# Reading a nanobody interface, one side chain at a time

The starting design was a 119-residue nanobody that the modelling could not place on its target with any confidence. That target was an unannotated protein from Actinomycetota, or possibly one domain of it. All the structures and binding outcomes here were computed, not measured.

Target sequence: MHDFYIMCFMSSFLESSEDLPSWTFFSNHAHVLVCVAKQPDMRLGDIARRVGIRERTVHRIIQDLSESGYITILKDGRNNVYEVNLNRPLRHPLESDHDIRAVISPLLKKSKSS

Starting nanobody: EVQLVESGGGVVQPGGSLRLSCAASGSLGSLSSVYWYRQAAGIERELIATINSFGYPYYVDSVKGRFTISRDNSENTMYLQMNSLRAEDTGLYYCAAYRTTRGGNLYYWGQGTLVTVSS

Backbone model:
């Protein structure tokens, strides 16, 4: 009885997925790039849940990234399929000698073929 | 100049397997992102699989679980392993890729390799 209640409590506590930090080193634009690089057909709602923002905000971020050339949006019927363009320079003057590759690549797990 | 050359197409019975290759030639080195398209008679060319520069694949539902895309960066070659082939998989298979340049995107297409699935 006592161990059962403890196990149920710990399970509920560990299942919380909404404990996001109050700040992060990377913007939500970078987080969206990570999502679509890992799953090129990720739906806007799934991106919103993983990043922890509203779907309308994800839509705006996708537009920003597309307009600035960081992603290309391909269609597969009704689904968007995303291609991440890593050869684009970072936008801030402090960072502009580097491409977005320098930011995103360390966050992604490469294939064994490297 | 970059050229993409597909190979490995042929005639196979239903339930059989084929492995397609897409080799890049020229001075470019490793491909960044690569796509496989398929065109059946009388139908628009359709995307069936991708693999990005990080090795993350995408598959359309009709081939998921049967086809596997992979790449060998040391040989500038991408592969499409096709298992459990069906008559509906018959068509001309193309690989494609693009690169971003200052002047825009450059798109590269192979000439295609024919896959025929018949009993």
């Amino acid at each position: 009885m006592h161990d059962f209640y403890i196990m149920c409590f710990m399970s509920s506590f560990l299942e919380s997925s909404e404990d996001l930090p109050s700040w992060t080193f990377f913007s939500n634009h970078a987080h969206v790039l990570v999502c679509v690089a890992k799953q090129p057909d990720m739906r806007l709602g799934d991106i919103a849940r993983r990043v922890g923002i509203r779907e309308r905000t994800v839509h705006r971020i996708i537009q920003d990234l597309s307009e600035s050339g960081y992603i290309t949006i391909l269609k597969d019927g009704r689904n968007n399929v995303y291609e991440v363009n890593l050869n684009r320079p970072l936008r801030h003057p402090l960072e502009s000698d580097h491409d977005i590759r320098a930011v995103i690549s360390p966050l992604l797990k490469k294939s064994k073929s490297s | 100049e970059v050229q993409l050359v597909e190979s490995g197409g042929g005639v196979v019975q239903p339930g059989g397997s084929l492995r397609l290759s897409c080799a890049a030639s020229g001075s470019l080195g490793s491909l960044s992102s690569v796509y496989w398209y398929r065109q059946a008679a009388g139908i628009e060319r359709e995307l069936i699989a991708t693999i990005n520069s990080f090795g993350y694949p995408y598959y359309v539902d009709s081939v998921k679980g049967r086809f596997t895309i992979s790449r060998d960066n040391s040989e500038n070659t991408m592969y499409l392993q096709m298992n459990s082939l069906r008559a509906e998989d018959t068509g001309l298979y193309y690989c494609a890729a693009y690169r971003t340049t200052r002047g825009g995107n450059l798109y590269y297409w192979g000439q295609g390799t024919l896959v025929t699935v018949s009993s």

Residues are numbered sequentially along each chain, not by an antibody scheme. Each step changed the best nanobody so far, called the parent sequence, and was compared with it. Residues belong to the nanobody unless labelled as the target's.

## The CDR1 and CDR2 loops

Step 1 was Y58E, which swapped a CDR2 tyrosine for an acid. Without a reliable starting pose, the tyrosine's partners were unknown. The variant was predicted to bind less favorably than the parent sequence. Its placement was uncertain too, so contacts could not explain the loss.

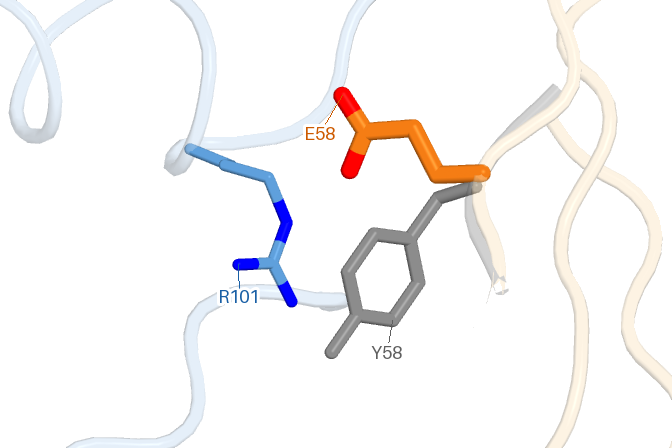
Y58E near target R101, with the old binder laid onto the new pose, the old side chain gray, the new one orange and the target blue. Throughout, dashed lines are the polar contacts of just the one model drawn; only those that persist from model to model count as bonds in the text.

Step 2, F54H, put a smaller, more polar ring into CDR2. Predicted recognition of the target was poorer. The pose stayed unresolved, though the result suggested that a hydrophobic ring mattered here.

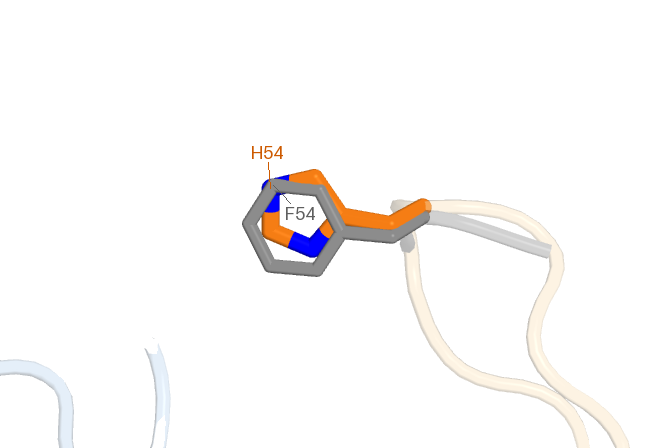
F54H, with the old binder overlaid on the new pose and no target residue near enough to draw.

Step 3 paired L31I in CDR1 with N52Q in CDR2, moving one side chain's branch and lengthening the other. The computed verdict was unfavorable. With no dependable contacts, neither change could be singled out.

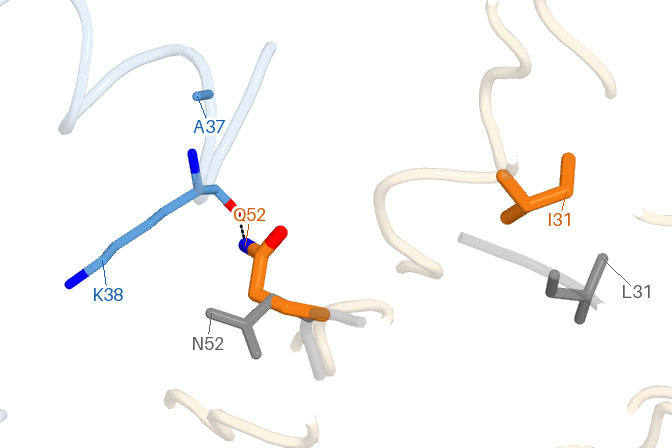
L31I and N52Q with target A37 and K38, the old binder overlaid on the new pose.

Step 4 tried a small, neutral amide, Y58N. The target was predicted to be held more weakly, again without a settled pose. Since an acid and an amide both fell short, losing the ring seemed a likelier cause than charge alone.

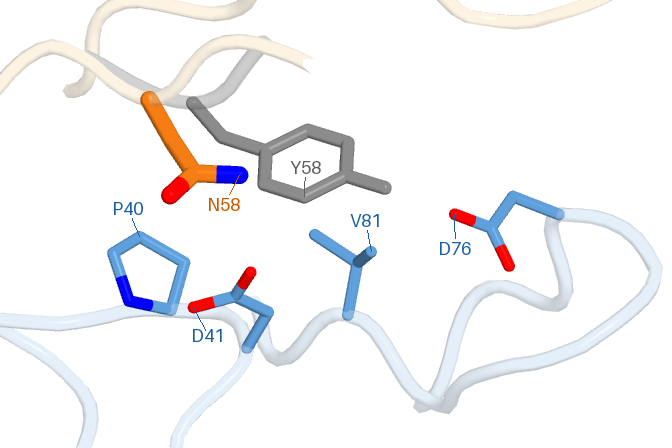
Y58N with target P40, D41, D76 and V81.

Step 5, S33N, modestly enlarged a polar CDR1 residue. Its modelled effect on binding was about neutral. The placement remained uncertain, and serine was kept.

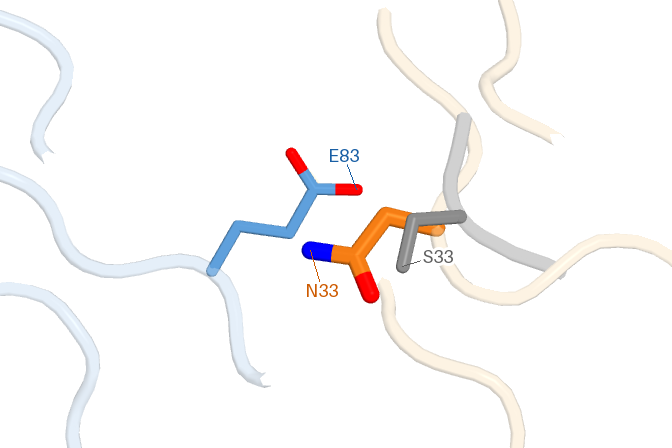
S33N beside target E83.

Step 6 replaced two CDR2 rings with flexible chains, through F54M and Y58M. The prediction was impaired binding. No trustworthy pose emerged, but hydrophobicity alone was apparently not enough for at least one of these positions.

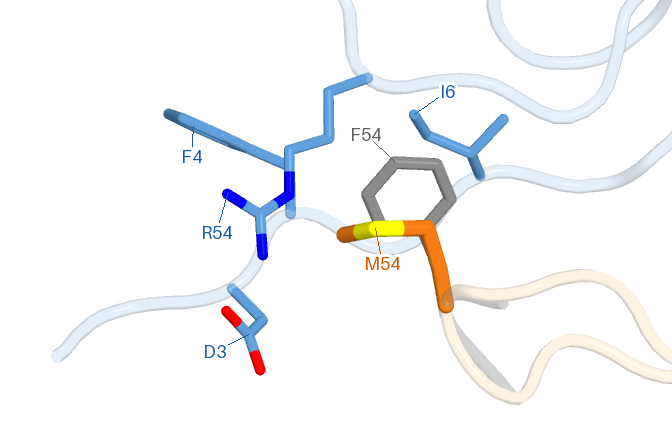
F54M with target D3, F4, I6 and R54, the old binder overlaid on the new pose.

Step 7, Y56W, enlarged the aromatic residue between those two. This variant was predicted to bind less favorably than the parent sequence. Extra bulk or the missing hydroxyl may have been responsible, but the pose was too doubtful to tell.

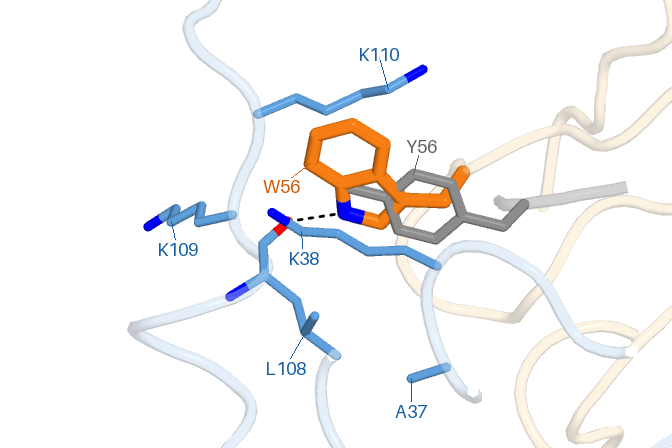
Y56W with target A37, K38, L108, K109 and K110.

## Around the target's L86 and R101

Step 8, still on the starting sequence, combined S32E in CDR1 with T100S in CDR3. Neither old residue had known partners. Predicted recognition was better, and this became the parent sequence.

The nanobody now had a defined pose. E32 lay against target L86, hydrogen-bonded to target N87 and formed a salt bridge with target R101. S100 rested on target N85 and hydrogen-bonded to the backbone of target L86 and N87. Together they probably anchored this target loop, though their shares could not be separated.

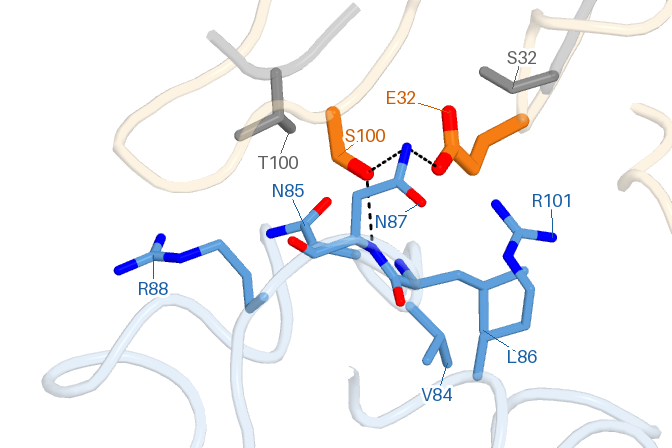
S32E and T100S with target V84 through R88 and R101.

Step 9 was S53E, at a CDR2 serine that only grazed target L86 and K112. The computed verdict was favorable, and the change was carried forward. E53 leaned on target L86 and made a salt bridge with R101, on a target helix, so its reach and charge probably both helped. Y56 also gained packing and a hydrogen bond with target L108, although Y35 and Y98 each gave up a contact.

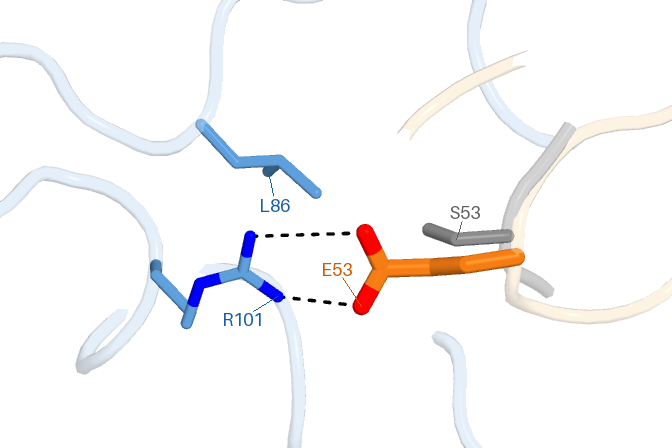
S53E with target L86 and R101.

Step 10 made two CDR1 changes, E32S and Y35I. By now E32 sat against target L86 and hydrogen-bonded to its backbone and to target N87, while Y35 hydrogen-bonded to target E83. The variant was expected to hold the target more weakly. Neither replacement kept a lasting contact, and S100 lost its bonds to the target backbone. Thinning this polar network was the likely cost, with either change a possible cause.

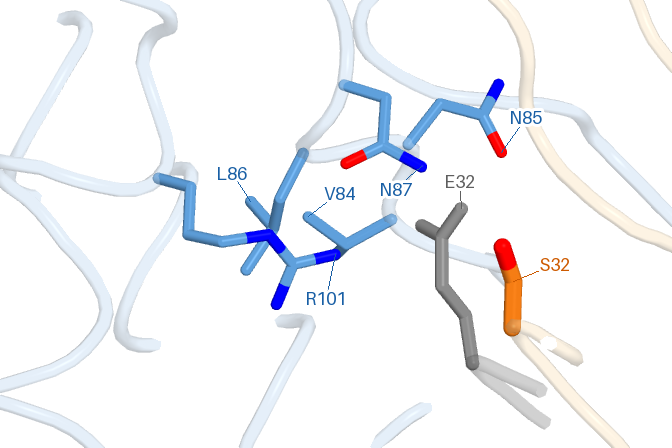
E32S with target V84 through N87 and R101.

## The target's E83 strand and the adjoining loop

Step 11 was Y98R in CDR3, where tyrosine had rested against target E83 and hydrogen-bonded to target N85. The predicted effect on binding was positive, and R98 joined the parent sequence. Arginine kept both contacts, adding a salt bridge to target E83 and a hydrogen bond to the backbone of target V84. Y35 also settled back against target E83. A better local fit plausibly explained the gain, though charge need not have been the cause.

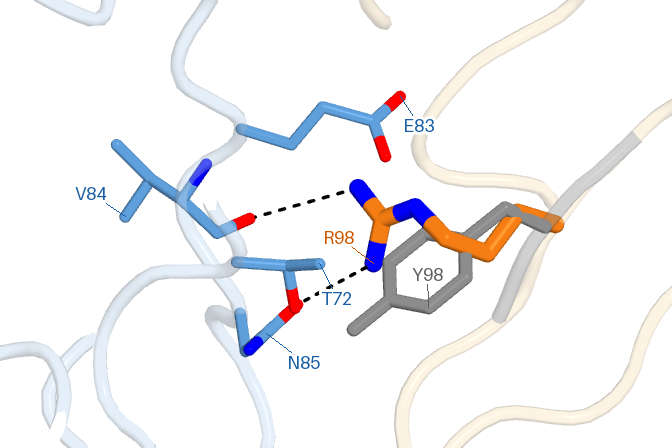
Y98R with target T72, E83, V84 and N85.

Step 12 combined E32N with Y58I. E32 had gripped target L86 and N87, and Y58 had covered target P40, D41 and V81. The prediction was a large impairment. N32 merely brushed target R101, while I58 kept the tyrosine's neighbors. F54 lost touch with target S105 and Y56 with target L108, suggesting that the pair disturbed packing beyond their own positions.

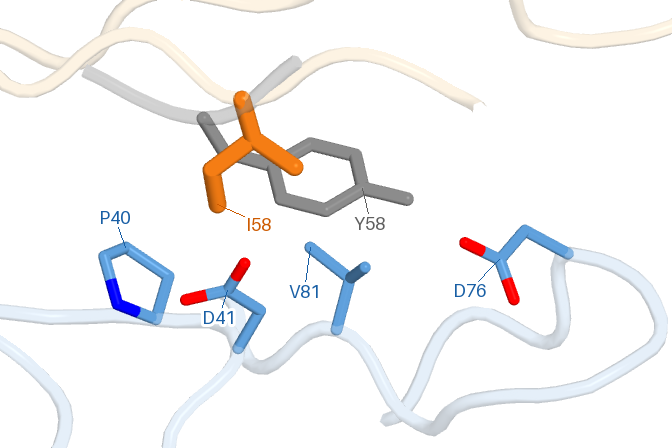
Y58I with target P40, D41, D76 and V81.

Step 13, E53M with R98Y, replaced the residues that formed salt bridges with target R101 and E83. In the modelled complex, binding was far less favorable. M53 lay against target L86 and Y98 retained hydrogen bonds to target V84 and N85, but both bridges were gone. The drop was larger than the earlier gap between tyrosine and arginine, hinting that losing E53 contributed.

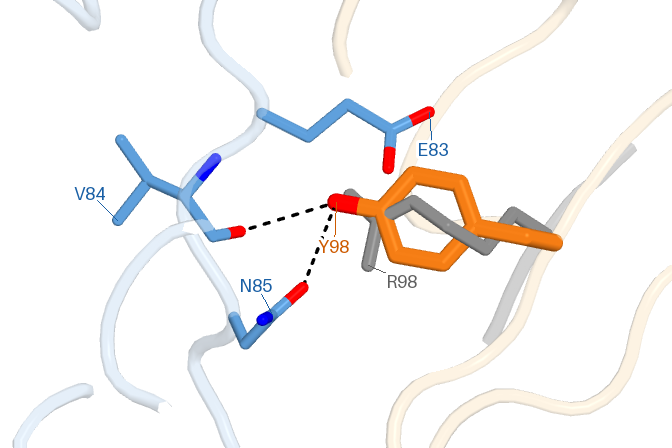
R98Y with target E83, V84 and N85.

Step 14 introduced E32L and R98H, at residues that had held target L86 and N87 and target E83 through N85, respectively. Predicted recognition was much poorer. L32 only skimmed target N87 and R101, H98 kept just the packing against target E83, and S100 lost its bonds to the target backbone. Stripping hydrogen bonds from both strand and loop was probably too much at once.

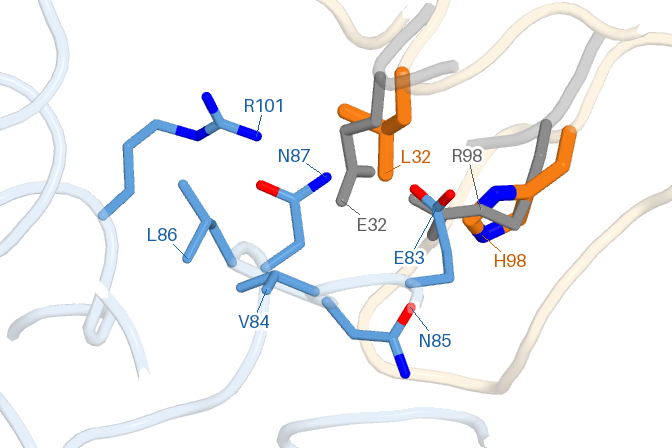
E32L and R98H with target E83 through N87 and R101.

Step 15 returned to the partners of target R101 and E83, with E53A and R98L. The computed verdict was strongly unfavorable. A53 scarcely reached target L86, and L98 offered target E83 only packing. E32 picked up a salt bridge to target R101, but this apparently could not offset the lost bridges and hydrogen bonds.

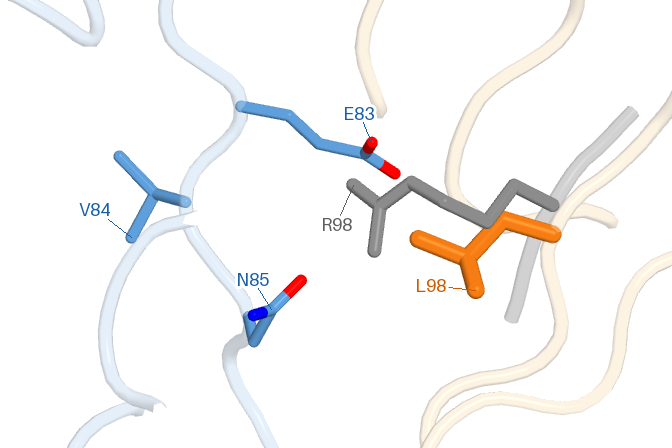
R98L with target E83, V84 and N85.

Step 16 paired E32V with P57L in CDR2. E32 had bonded to target L86 and N87, whereas P57 lightly touched target P40. The target was predicted to be held about equally tightly, and the parent sequence stayed.

V32 just grazed target R101, and L57 remained at the edge of target P40. S33 and S100 lost contacts, but new hydrogen bonds from N105 to target N85 and from Y107 to target E83 may have compensated. In this pairing, at least, E32 was dispensable.

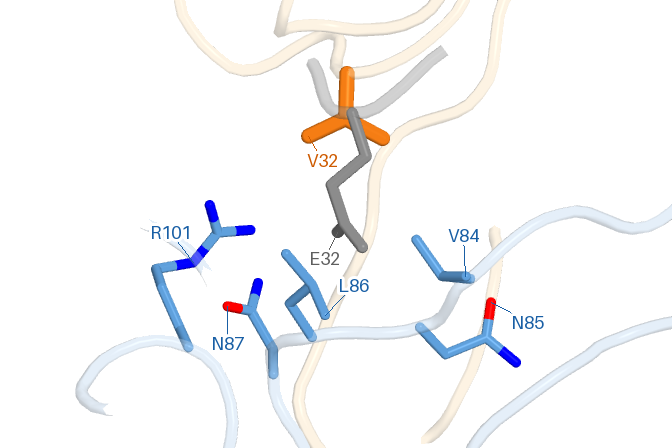
E32V with target V84 through N87 and R101.

## From the target's L108 helix across to E83

Step 17 was F54S. The phenylalanine had nestled among target L86, S105, L108 and K109. The modelled effect on binding was strongly negative. Serine made only glancing contact with target A37, and Y56 shifted from target A37 and L108 to target Q39 and P40. As the histidine result had hinted, this site seemed to need a large hydrophobic ring, which may also have held Y56 in place.

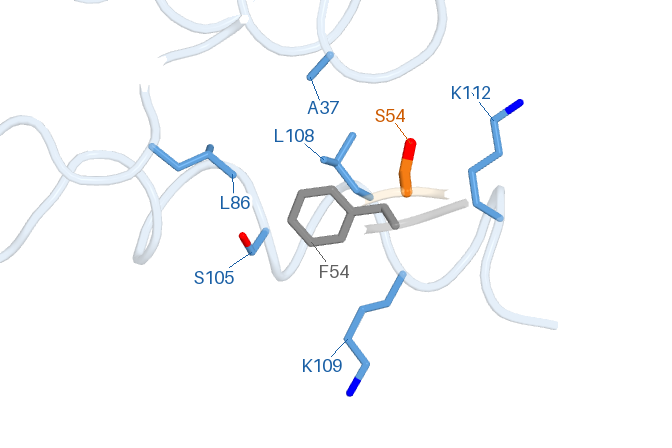
F54S with target A37, L86, S105, L108, K109 and K112.

Step 18, S33R, replaced a CDR1 serine that hydrogen-bonded to target E83. The prediction was sharply impaired binding. R33 did pack against target E83 and form a salt bridge, but E32 and S100 both lost their bonds to the backbone of target L86. Asparagine had been tolerated in the starting design, so arginine's bulk probably displaced its neighbors.

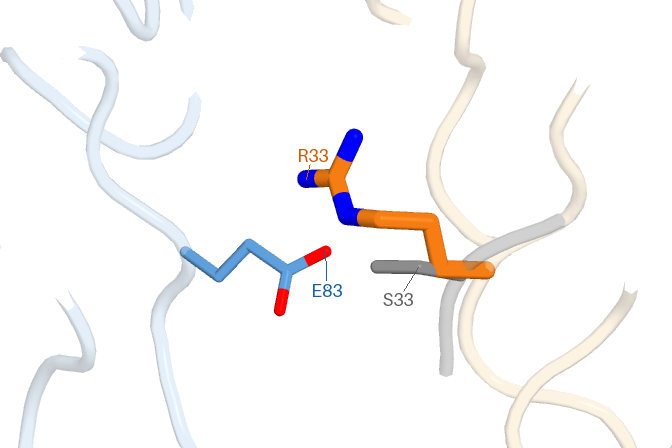
S33R beside target E83.

Step 19 was R98F, at the arginine that engaged target E83, V84 and N85. The variant was expected to bind about as favorably as the parent sequence, which was retained. F98 kept only the packing against target E83, while K64 gained a salt bridge to target D41 and N105 a hydrogen bond to target R88. Those gains may have covered for arginine's polar contacts, but the contacts did not clearly explain why phenylalanine matched it when tyrosine had not.

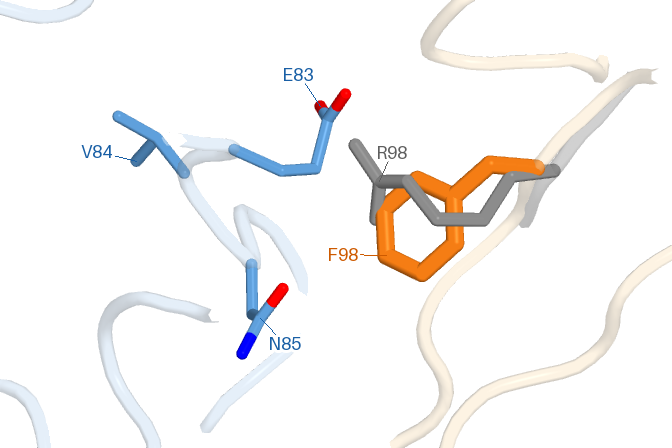
R98F with target E83, V84 and N85.

## The interface as a whole

The best design was the one from step 11, carrying S32E, S53E, Y98R and T100S. Its predicted binding was far better than the start's, and its interface was modelled with confidence.

Final sequence: EVQLVESGGGVVQPGGSLRLSCAASGSLGSLESVYWYRQAAGIERELIATINEFGYPYYVDSVKGRFTISRDNSENTMYLQMNSLRAEDTGLYYCAARRSTRGGNLYYWGQGTLVTVSS

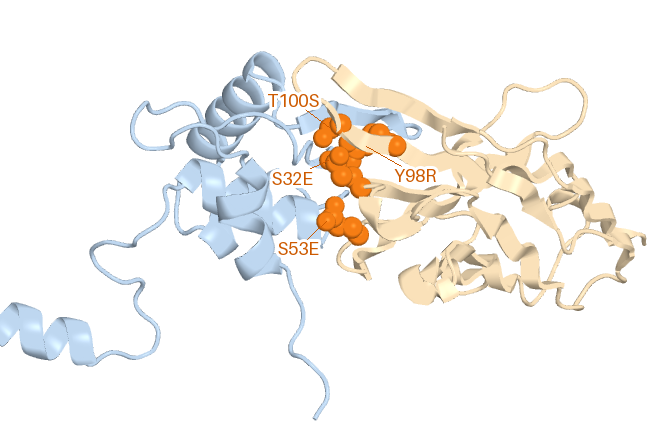
The final complex, with the target pale blue, the nanobody pale orange and the side chains that differ from the start as orange spheres.

The predictions favored an aromatic CDR2: F54 against target L86 and the helix bearing target L108, Y56 between target A37 and L108, and Y58 over target P40, D41 and V81. Polar replacements at 54 and 58 fared worse, as did a larger ring at 56.

Beside those rings, they favored a glutamate at 53, reaching target R101. Position 98 did best with arginine or phenylalanine against target E83, so a salt bridge there appeared optional. E32 and S100 supplied hydrogen bonds to the target's L86 and N87 loop, although they arrived together and E32 could be replaced in one pairing. A small polar residue at 33 and a tyrosine at 35 completed the network around target E83.

The predictions argued against shrinking F54, giving up both salt bridges together, or placing a bulky arginine at 33, where a new charge pair came at the expense of hydrogen bonds to the target backbone.